# Interface variants of a nanobody against a ribosomal protein/NADH dehydrogenase domain-containing protein

The target was a eukaryotic ribosomal protein/NADH dehydrogenase domain-containing protein.

Target sequence: MSFAKAFSPALREIRILCSQTGPASAGTRQFIQNNYLTIKQHNPDLPVLIREATGTPARVFARFEKGQEKHVELENVPAKDVESQILKLLQA

Starting nanobody, numbered sequentially along the chain: QLQLVESGGGLVQAGGSMRLSCAASGSISFYIMGWHRQAPGKQRELVAAIINDGTRYDDSVKGRFTISRDNTKNTVYLQMNSLKVEDTAVYYCARKSIFSSDPRVYWGQGTQVTVSS

Structure prediction before any mutation:
Amino acid sequence: MSFAKAFSPALREIRILCSQTGPASAGTRQFIQNNYLTIKQHNPDLPVLIREATGTPARVFARFEKGQEKHVELENVPAKDVESQILKLLQA
Amino acid sequence: QLQLVESGGGLVQAGGSMRLSCAASGSISFYIMGWHRQAPGKQRELVAAIINDGTRYDDSVKGRFTISRDNTKNTVYLQMNSLKVEDTAVYYCARKSIFSSDPRVYWGQGTQVTVSS
Repeated sequence: MSFAKAFSPALREIRILCSQTGPASAGTRQFIQNNYLTIKQHNPDLPVLIREATGTPARVFARFEKGQEKHVELENVPAKDVESQILKLLQA
Repeated sequence: QLQLVESGGGLVQAGGSMRLSCAASGSISFYIMGWHRQAPGKQRELVAAIINDGTRYDDSVKGRFTISRDNTKNTVYLQMNSLKVEDTAVYYCARKSIFSSDPRVYWGQGTQVTVSS
């Protein structure tokens, strides 16, 4: 079942903030490794911006049409929980 | 300073198989590794990409080509089966950071693959 096919049609941009190293971003890094290429394959025109910021808490922003933006905090969230939290965000 | 060195290209008959290798002089962790190809007079096009175990393929090669990697050797492979004459091209290894703040793509020198009928 494809994670990347269930996104809101209003979704315009995904921004992912995490560190390259350290345990607090490990779940978010694993999400990127497992899903980034699939997201791009199914959504080739959707910007997915991944920003490395040492010392920055892991989080994901979703920008929707009409200027709406939502986010989820992922610092120290285990990999098993990261995907479901991001999916809920991107389906809104 | 990053070097990407492709190898394994050459002449092969249509229907045959060939395996390309790309050895990186540095880590490939947190990088999208890819194979692109460029036929004479055409633009360079993506063939396959890999990060960790996630892969993406151009539709023209799905089911025939397999990208893989060995992190202990910092090496990426492209297994090409059921080769067709239209697969003839120079194949380039590429490395790109997953982080959008680094837009640079590093390229190898390329290896020629020629498929004869």

None of these binders was made or assayed, and all structures and binding effects are predictions.

## CDR2 and CDR1 against the helical face

The first mutant had leucine in place of the binder's Ile51, which rested against target Gln33 and Leu37. The swap was predicted to boost binding, and this mutant became the current lead. Leucine kept both contacts and also reached target Ile32 and Tyr36, perhaps because its branch lies farther from the backbone.

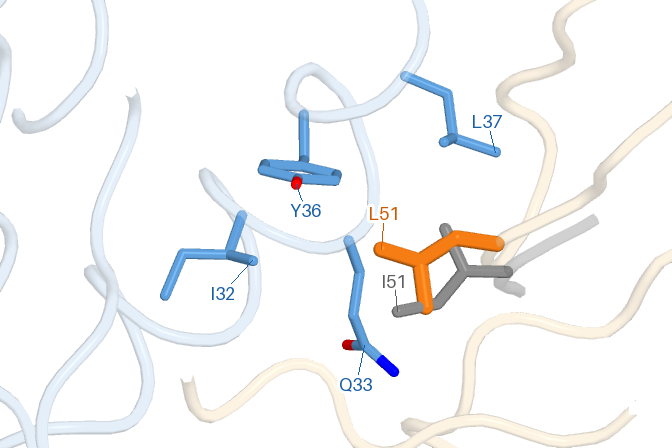
Leucine (orange) in place of binder Ile51 (gray), with target Ile32, Gln33, Tyr36 and Leu37 (blue). These views use one predicted model apiece and draw its polar contacts as dashes; the discussion ignores those that don't recur across predictions.

Next came isoleucine in place of binder Arg56, which lay along target Lys40 and Gln41. It was predicted to be tolerated, leaving the lead unchanged. Isoleucine touched target Leu37 and Gln41, and binder Ile32 also reached Leu37, while binder Asn52 lost its hydrogen bond to target Asn34. These shifts may have cancelled out.

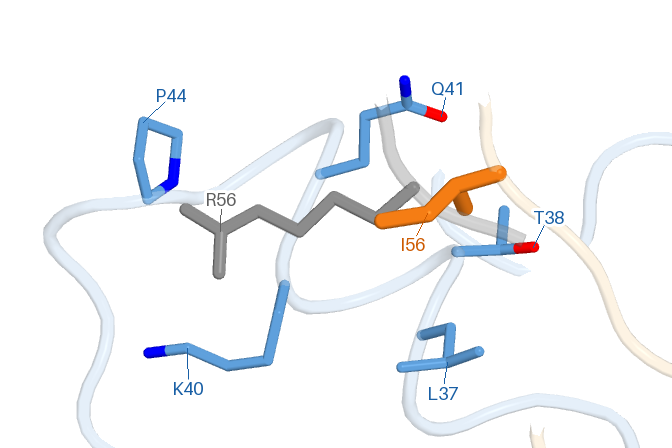
Isoleucine in place of binder Arg56, near target Leu37, Lys40 and Gln41.

In CDR1, tryptophan was tried in place of Phe30, which touched target Arg29 and Gln33. The predicted effect was neutral, and the swap was not kept. Despite its larger ring, tryptophan contacted only Arg29.

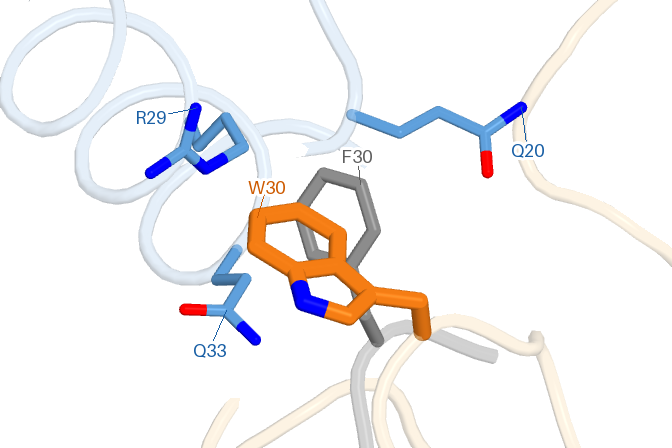
Tryptophan in place of binder Phe30, with target Gln20, Arg29 and Gln33.

## CDR2 and CDR3 across helix and strand

A double mutant carried glutamate in place of binder Asn52 and phenylalanine in place of Ser100. Asn52 had touched target Gln33 and hydrogen-bonded to Asn34, while Ser100 had bonded to the backbone of target Ile50 through both main chain and side chain. The mutant was far inferior by the score and was discarded. It could not be reliably positioned on the target, and neither swap could be blamed individually.

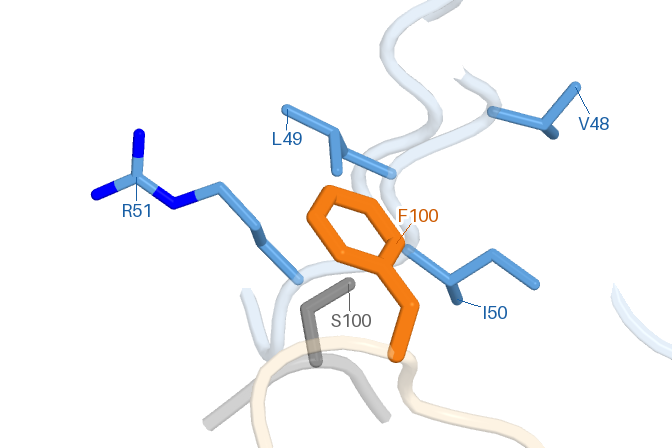
Phenylalanine in place of binder Ser100, overlaid on the earlier pose beside target Leu49, Ile50 and Arg51.

Another pair put leucine in place of binder Ile50, which grazed target Leu37, and serine in place of binder Asn52, the partner of target Gln33 and Asn34. The combination was predicted to be severely damaging, so the lead stood. Again the binding mode was uncertain, leaving no dependable contacts to explain the loss.

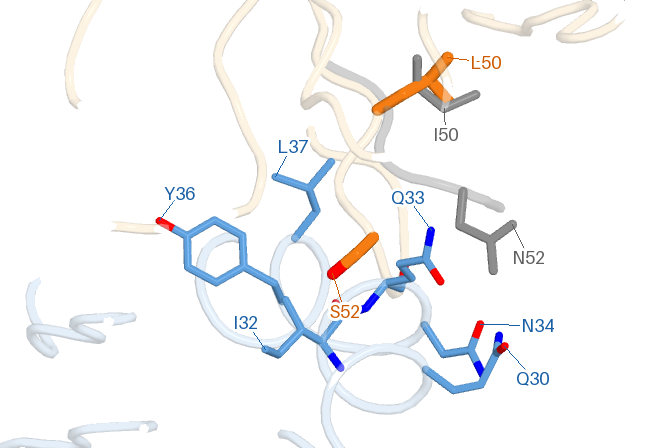
Leucine and serine in place of binder Ile50 and Asn52, overlaid on the earlier pose near target Gln33, Asn34 and Leu37.

In CDR3, tryptophan went in place of Phe99, whose ring sat against target Cys18, Gln20, Ile50, Arg51 and Glu52. The predicted effect was positive, and the swap was carried forward. Tryptophan met the same residues, and binder Arg56 gained contact with target Leu37. The broader indole ring probably covered this patch of strand and loop more fully.

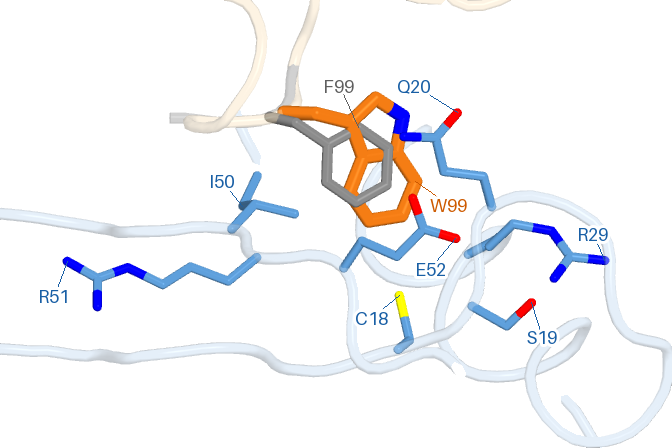
Tryptophan in place of binder Phe99, among target Cys18, Gln20, Ile50, Arg51 and Glu52.

Histidine was then tried in place of binder Tyr57, whose backbone hydrogen-bonded to target Gln41. By the score it was comparable to the current lead, which was retained. The bond survived, as is reasonable for a main-chain interaction, although binder Arg56 lost touch with target Leu37.

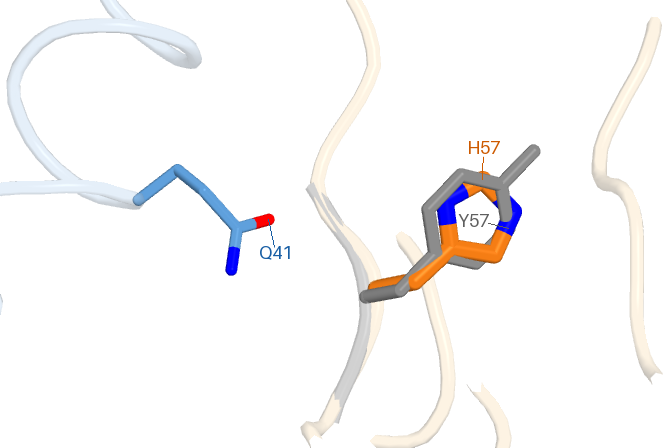
Histidine in place of binder Tyr57, beside target Gln41.

The next mutant combined valine in place of binder Ile98, which only brushed target Ile32 and Ile50, with glutamate in place of binder Ser100, the hydrogen-bonding partner of target Ile50. It was superior by the score and became the current lead. Valine settled against both target isoleucines. Glutamate kept the main-chain bond, lacked serine's side-chain bond and lay against target Leu49. Elsewhere, binder Phe30 gained packing against target Arg29, and binder Arg56 left target Leu37. A closer fit along the strand may have helped, but the two swaps were not assessed separately.

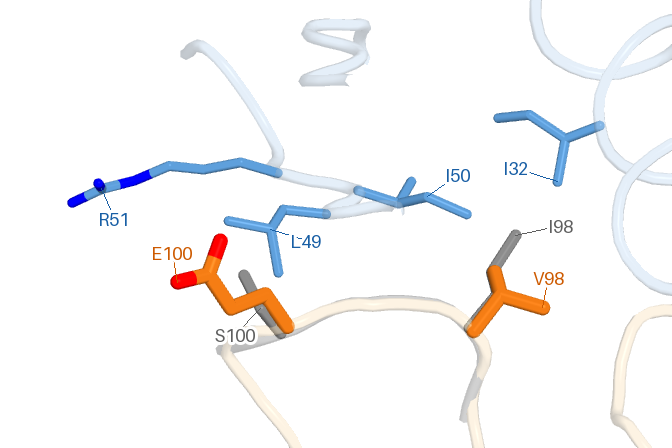
Valine and glutamate in place of binder Ile98 and Ser100, with target Ile32, Leu49, Ile50 and Arg51.

## CDR2 around target Leu37

Isoleucine was introduced in place of binder Ala49, whose methyl group met target Leu37. This was predicted to diminish binding and was dropped. Isoleucine still touched Leu37, now joined by binder Ile32, but binder Arg56 lost target Lys40 and binder Tyr57 lost its bond to target Gln41. The added bulk plausibly displaced that stretch of CDR2.

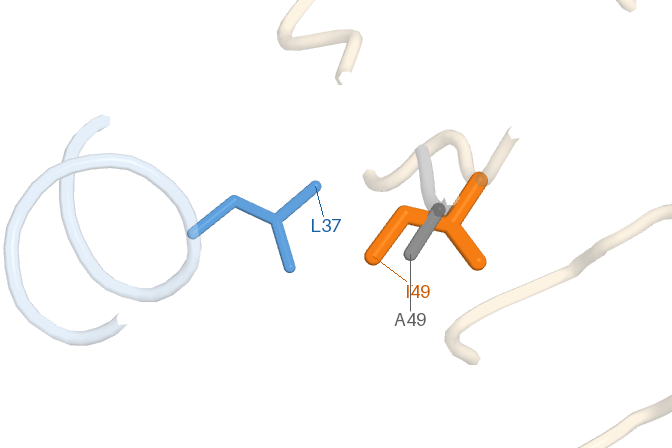
Isoleucine in place of binder Ala49, against target Leu37.

A reversal put isoleucine back in place of binder Leu51, which then contacted target Gln33, Tyr36 and Leu37. Predicted binding was essentially unchanged, and leucine stayed. Isoleucine gave up Tyr36 while binder Arg56 regained target Leu37, possibly in compensation. Leucine's earlier advantage thus appeared to depend on the surrounding sequence.

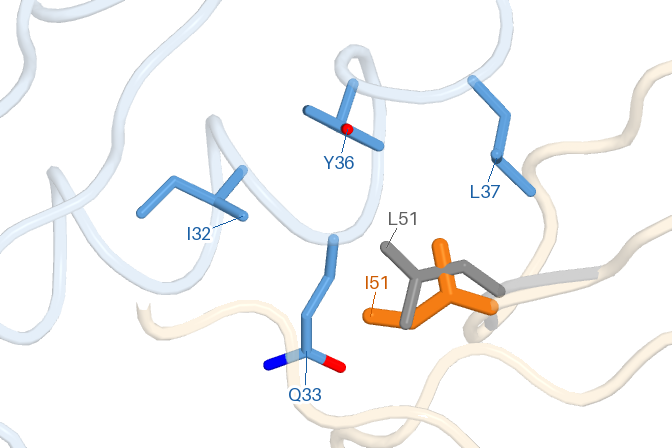
Isoleucine in place of binder Leu51, with target Ile32, Gln33, Tyr36 and Leu37.

## CDR3 along the target strand

Tyrosine was examined in place of binder Trp99, which covered target Cys18, Gln20 and Ile50 through Glu52. The predicted effect was negative, so tryptophan remained. Tyrosine hydrogen-bonded to the backbone of target Cys18, Ser19 and Gln20 and kept all the packing partners except Cys18. The polar bonds apparently did not make up for the smaller ring.

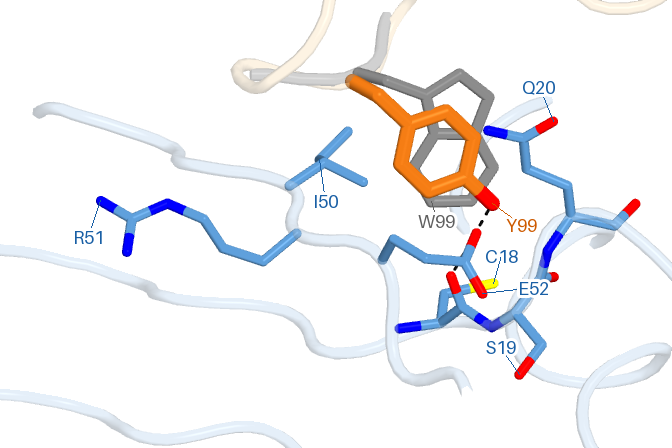
Tyrosine in place of binder Trp99, with target Cys18, Ser19, Gln20 and Ile50 through Glu52.

Glutamine followed in place of binder Glu100, which touched target Leu49 and paired with the backbone of target Ile50. The swap was predicted to be tolerated but was not adopted. Glutamine preserved both interactions and also leaned on target Arg51, suggesting that a negative charge was not essential here.

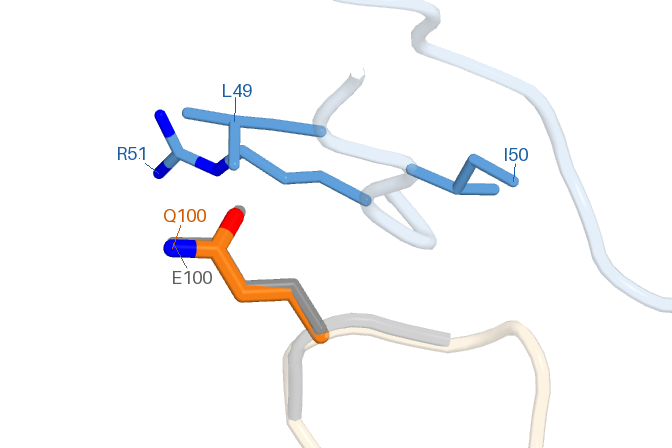
Glutamine in place of binder Glu100, beside target Leu49, Ile50 and Arg51.

## Aromatic positions in CDR1 and CDR3

Glycine was put in place of binder Phe30, whose ring lay over target Arg29 and Gln33. The swap was predicted to be advantageous and entered the current lead. Glycine made only glancing contact with Gln33, so the contacts did not explain the gain. Greater loop freedom, or removal of a hydrophobic ring from polar surroundings, may have contributed.

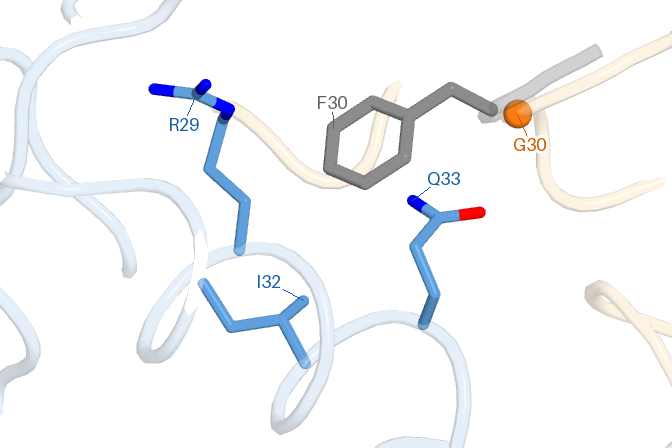
Glycine in place of binder Phe30, near target Arg29, Ile32 and Gln33.

Another mutant had histidine in place of binder Trp99, which spanned target Cys18, Gln20 and Ile50 through Glu52. It was predicted to diminish binding sharply and was rejected. Histidine touched and hydrogen-bonded to Glu52 alone, its ring probably too small and polar to cover the patch.

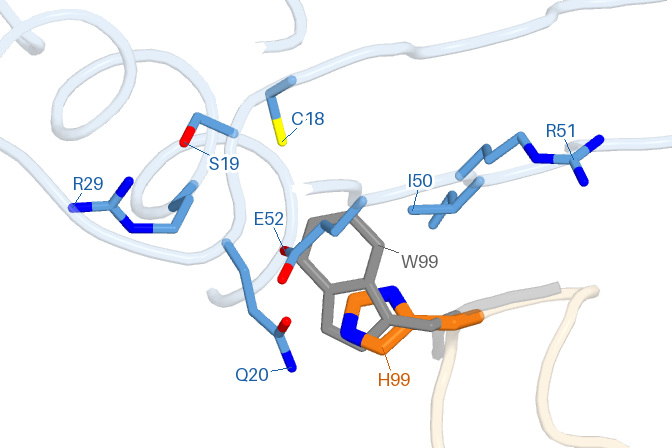
Histidine in place of binder Trp99, with target Cys18, Gln20, Ile50, Arg51 and Glu52.

Phenylalanine was then restored in place of binder Trp99, on that same patch. This mutant was inferior by the score and was set aside. It contacted the same target residues as tryptophan, supporting the inference that the extent of the ring surface mattered.

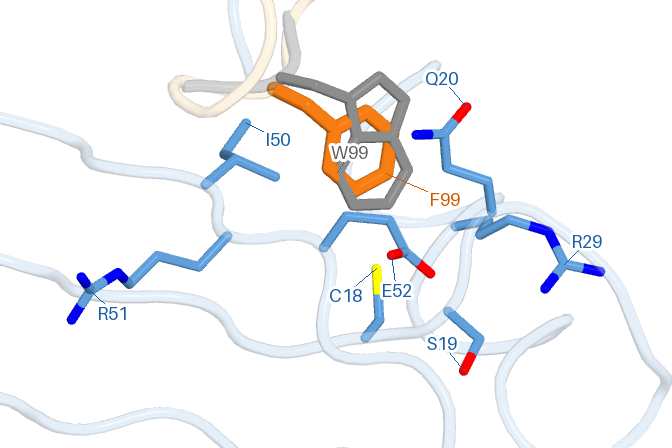
Phenylalanine in place of binder Trp99, among target Cys18, Gln20, Ile50, Arg51 and Glu52.

## Contacts from target Gln33 to Tyr36

Valine was tried in place of binder Ile32, which rested on target Tyr36. The predicted effect was negligible, and the lead was kept. Valine still reached Tyr36, and binder Val98 now touched it too, perhaps offsetting the shorter side chain.

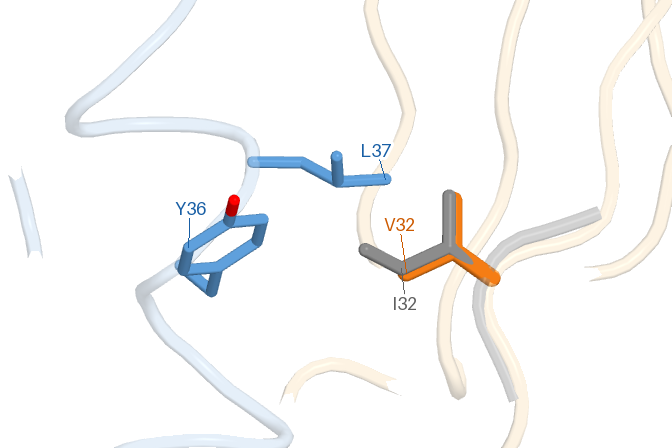
Valine in place of binder Ile32, with target Tyr36 and Leu37.

Glutamine went in place of binder Asn52, which contacted target Gln33 and hydrogen-bonded to Asn34. The mutant was about level with the current lead by the score, so asparagine stayed. Glutamine retained Gln33 without the Asn34 bond, implying that this bond was dispensable.

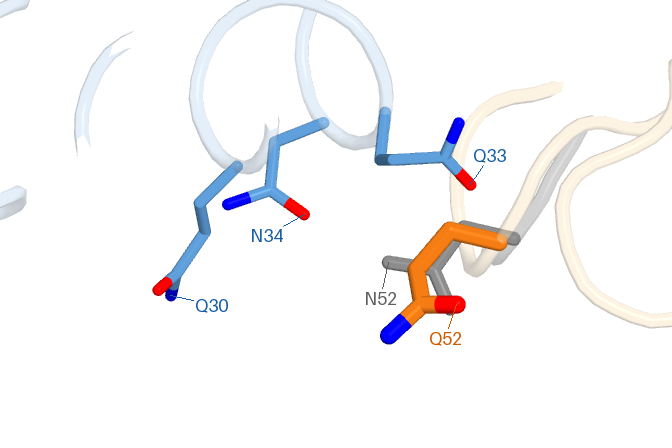
Glutamine in place of binder Asn52, near target Gln30, Gln33 and Asn34.

## The interface as a whole

The best design overall carried Gly30, Leu51, Val98, Trp99 and Glu100, and was far superior to the start by the score. Its interface was confidently modelled, and in this model binder Glu100 lay against target Arg51 and formed a salt bridge with it.

Final sequence: QLQLVESGGGLVQAGGSMRLSCAASGSISGYIMGWHRQAPGKQRELVAAILNDGTRYDDSVKGRFTISRDNTKNTVYLQMNSLKVEDTAVYYCARKSVWESDPRVYWGQGTQVTVSS

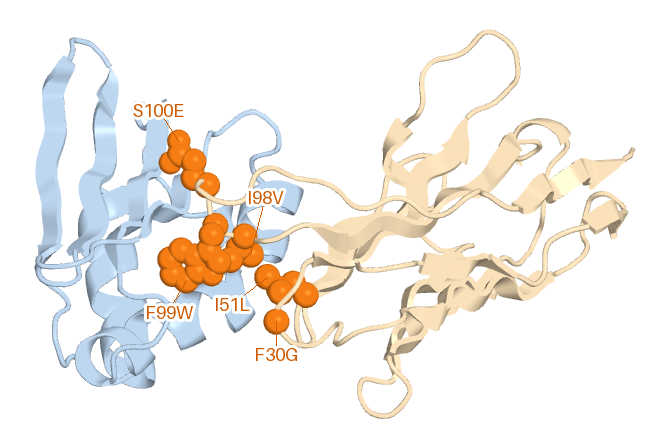
The final complex, with the target pale blue, the binder pale orange and side chains differing from the start as orange spheres.

Along the target's strands, the predictions favored a large aromatic residue at binder position 99, with tryptophan ahead of phenylalanine and tyrosine and far ahead of histidine. They also favored valine at 98 together with glutamate or glutamine at 100, whose backbone paired with target Ile50.

On the helical face, they favored a small residue at binder position 49 and glycine over phenylalanine at 30. Aliphatic side chains at binder positions 32 and 51 covered target Tyr36 and Leu37 with some latitude in shape, while positions 52, 56 and 57 each accepted an alternative. The changes to avoid, by these predictions, were a smaller ring at 99, added bulk at 49, and the pairings of Glu52 with Phe100 or Leu50 with Ser52 in the binder.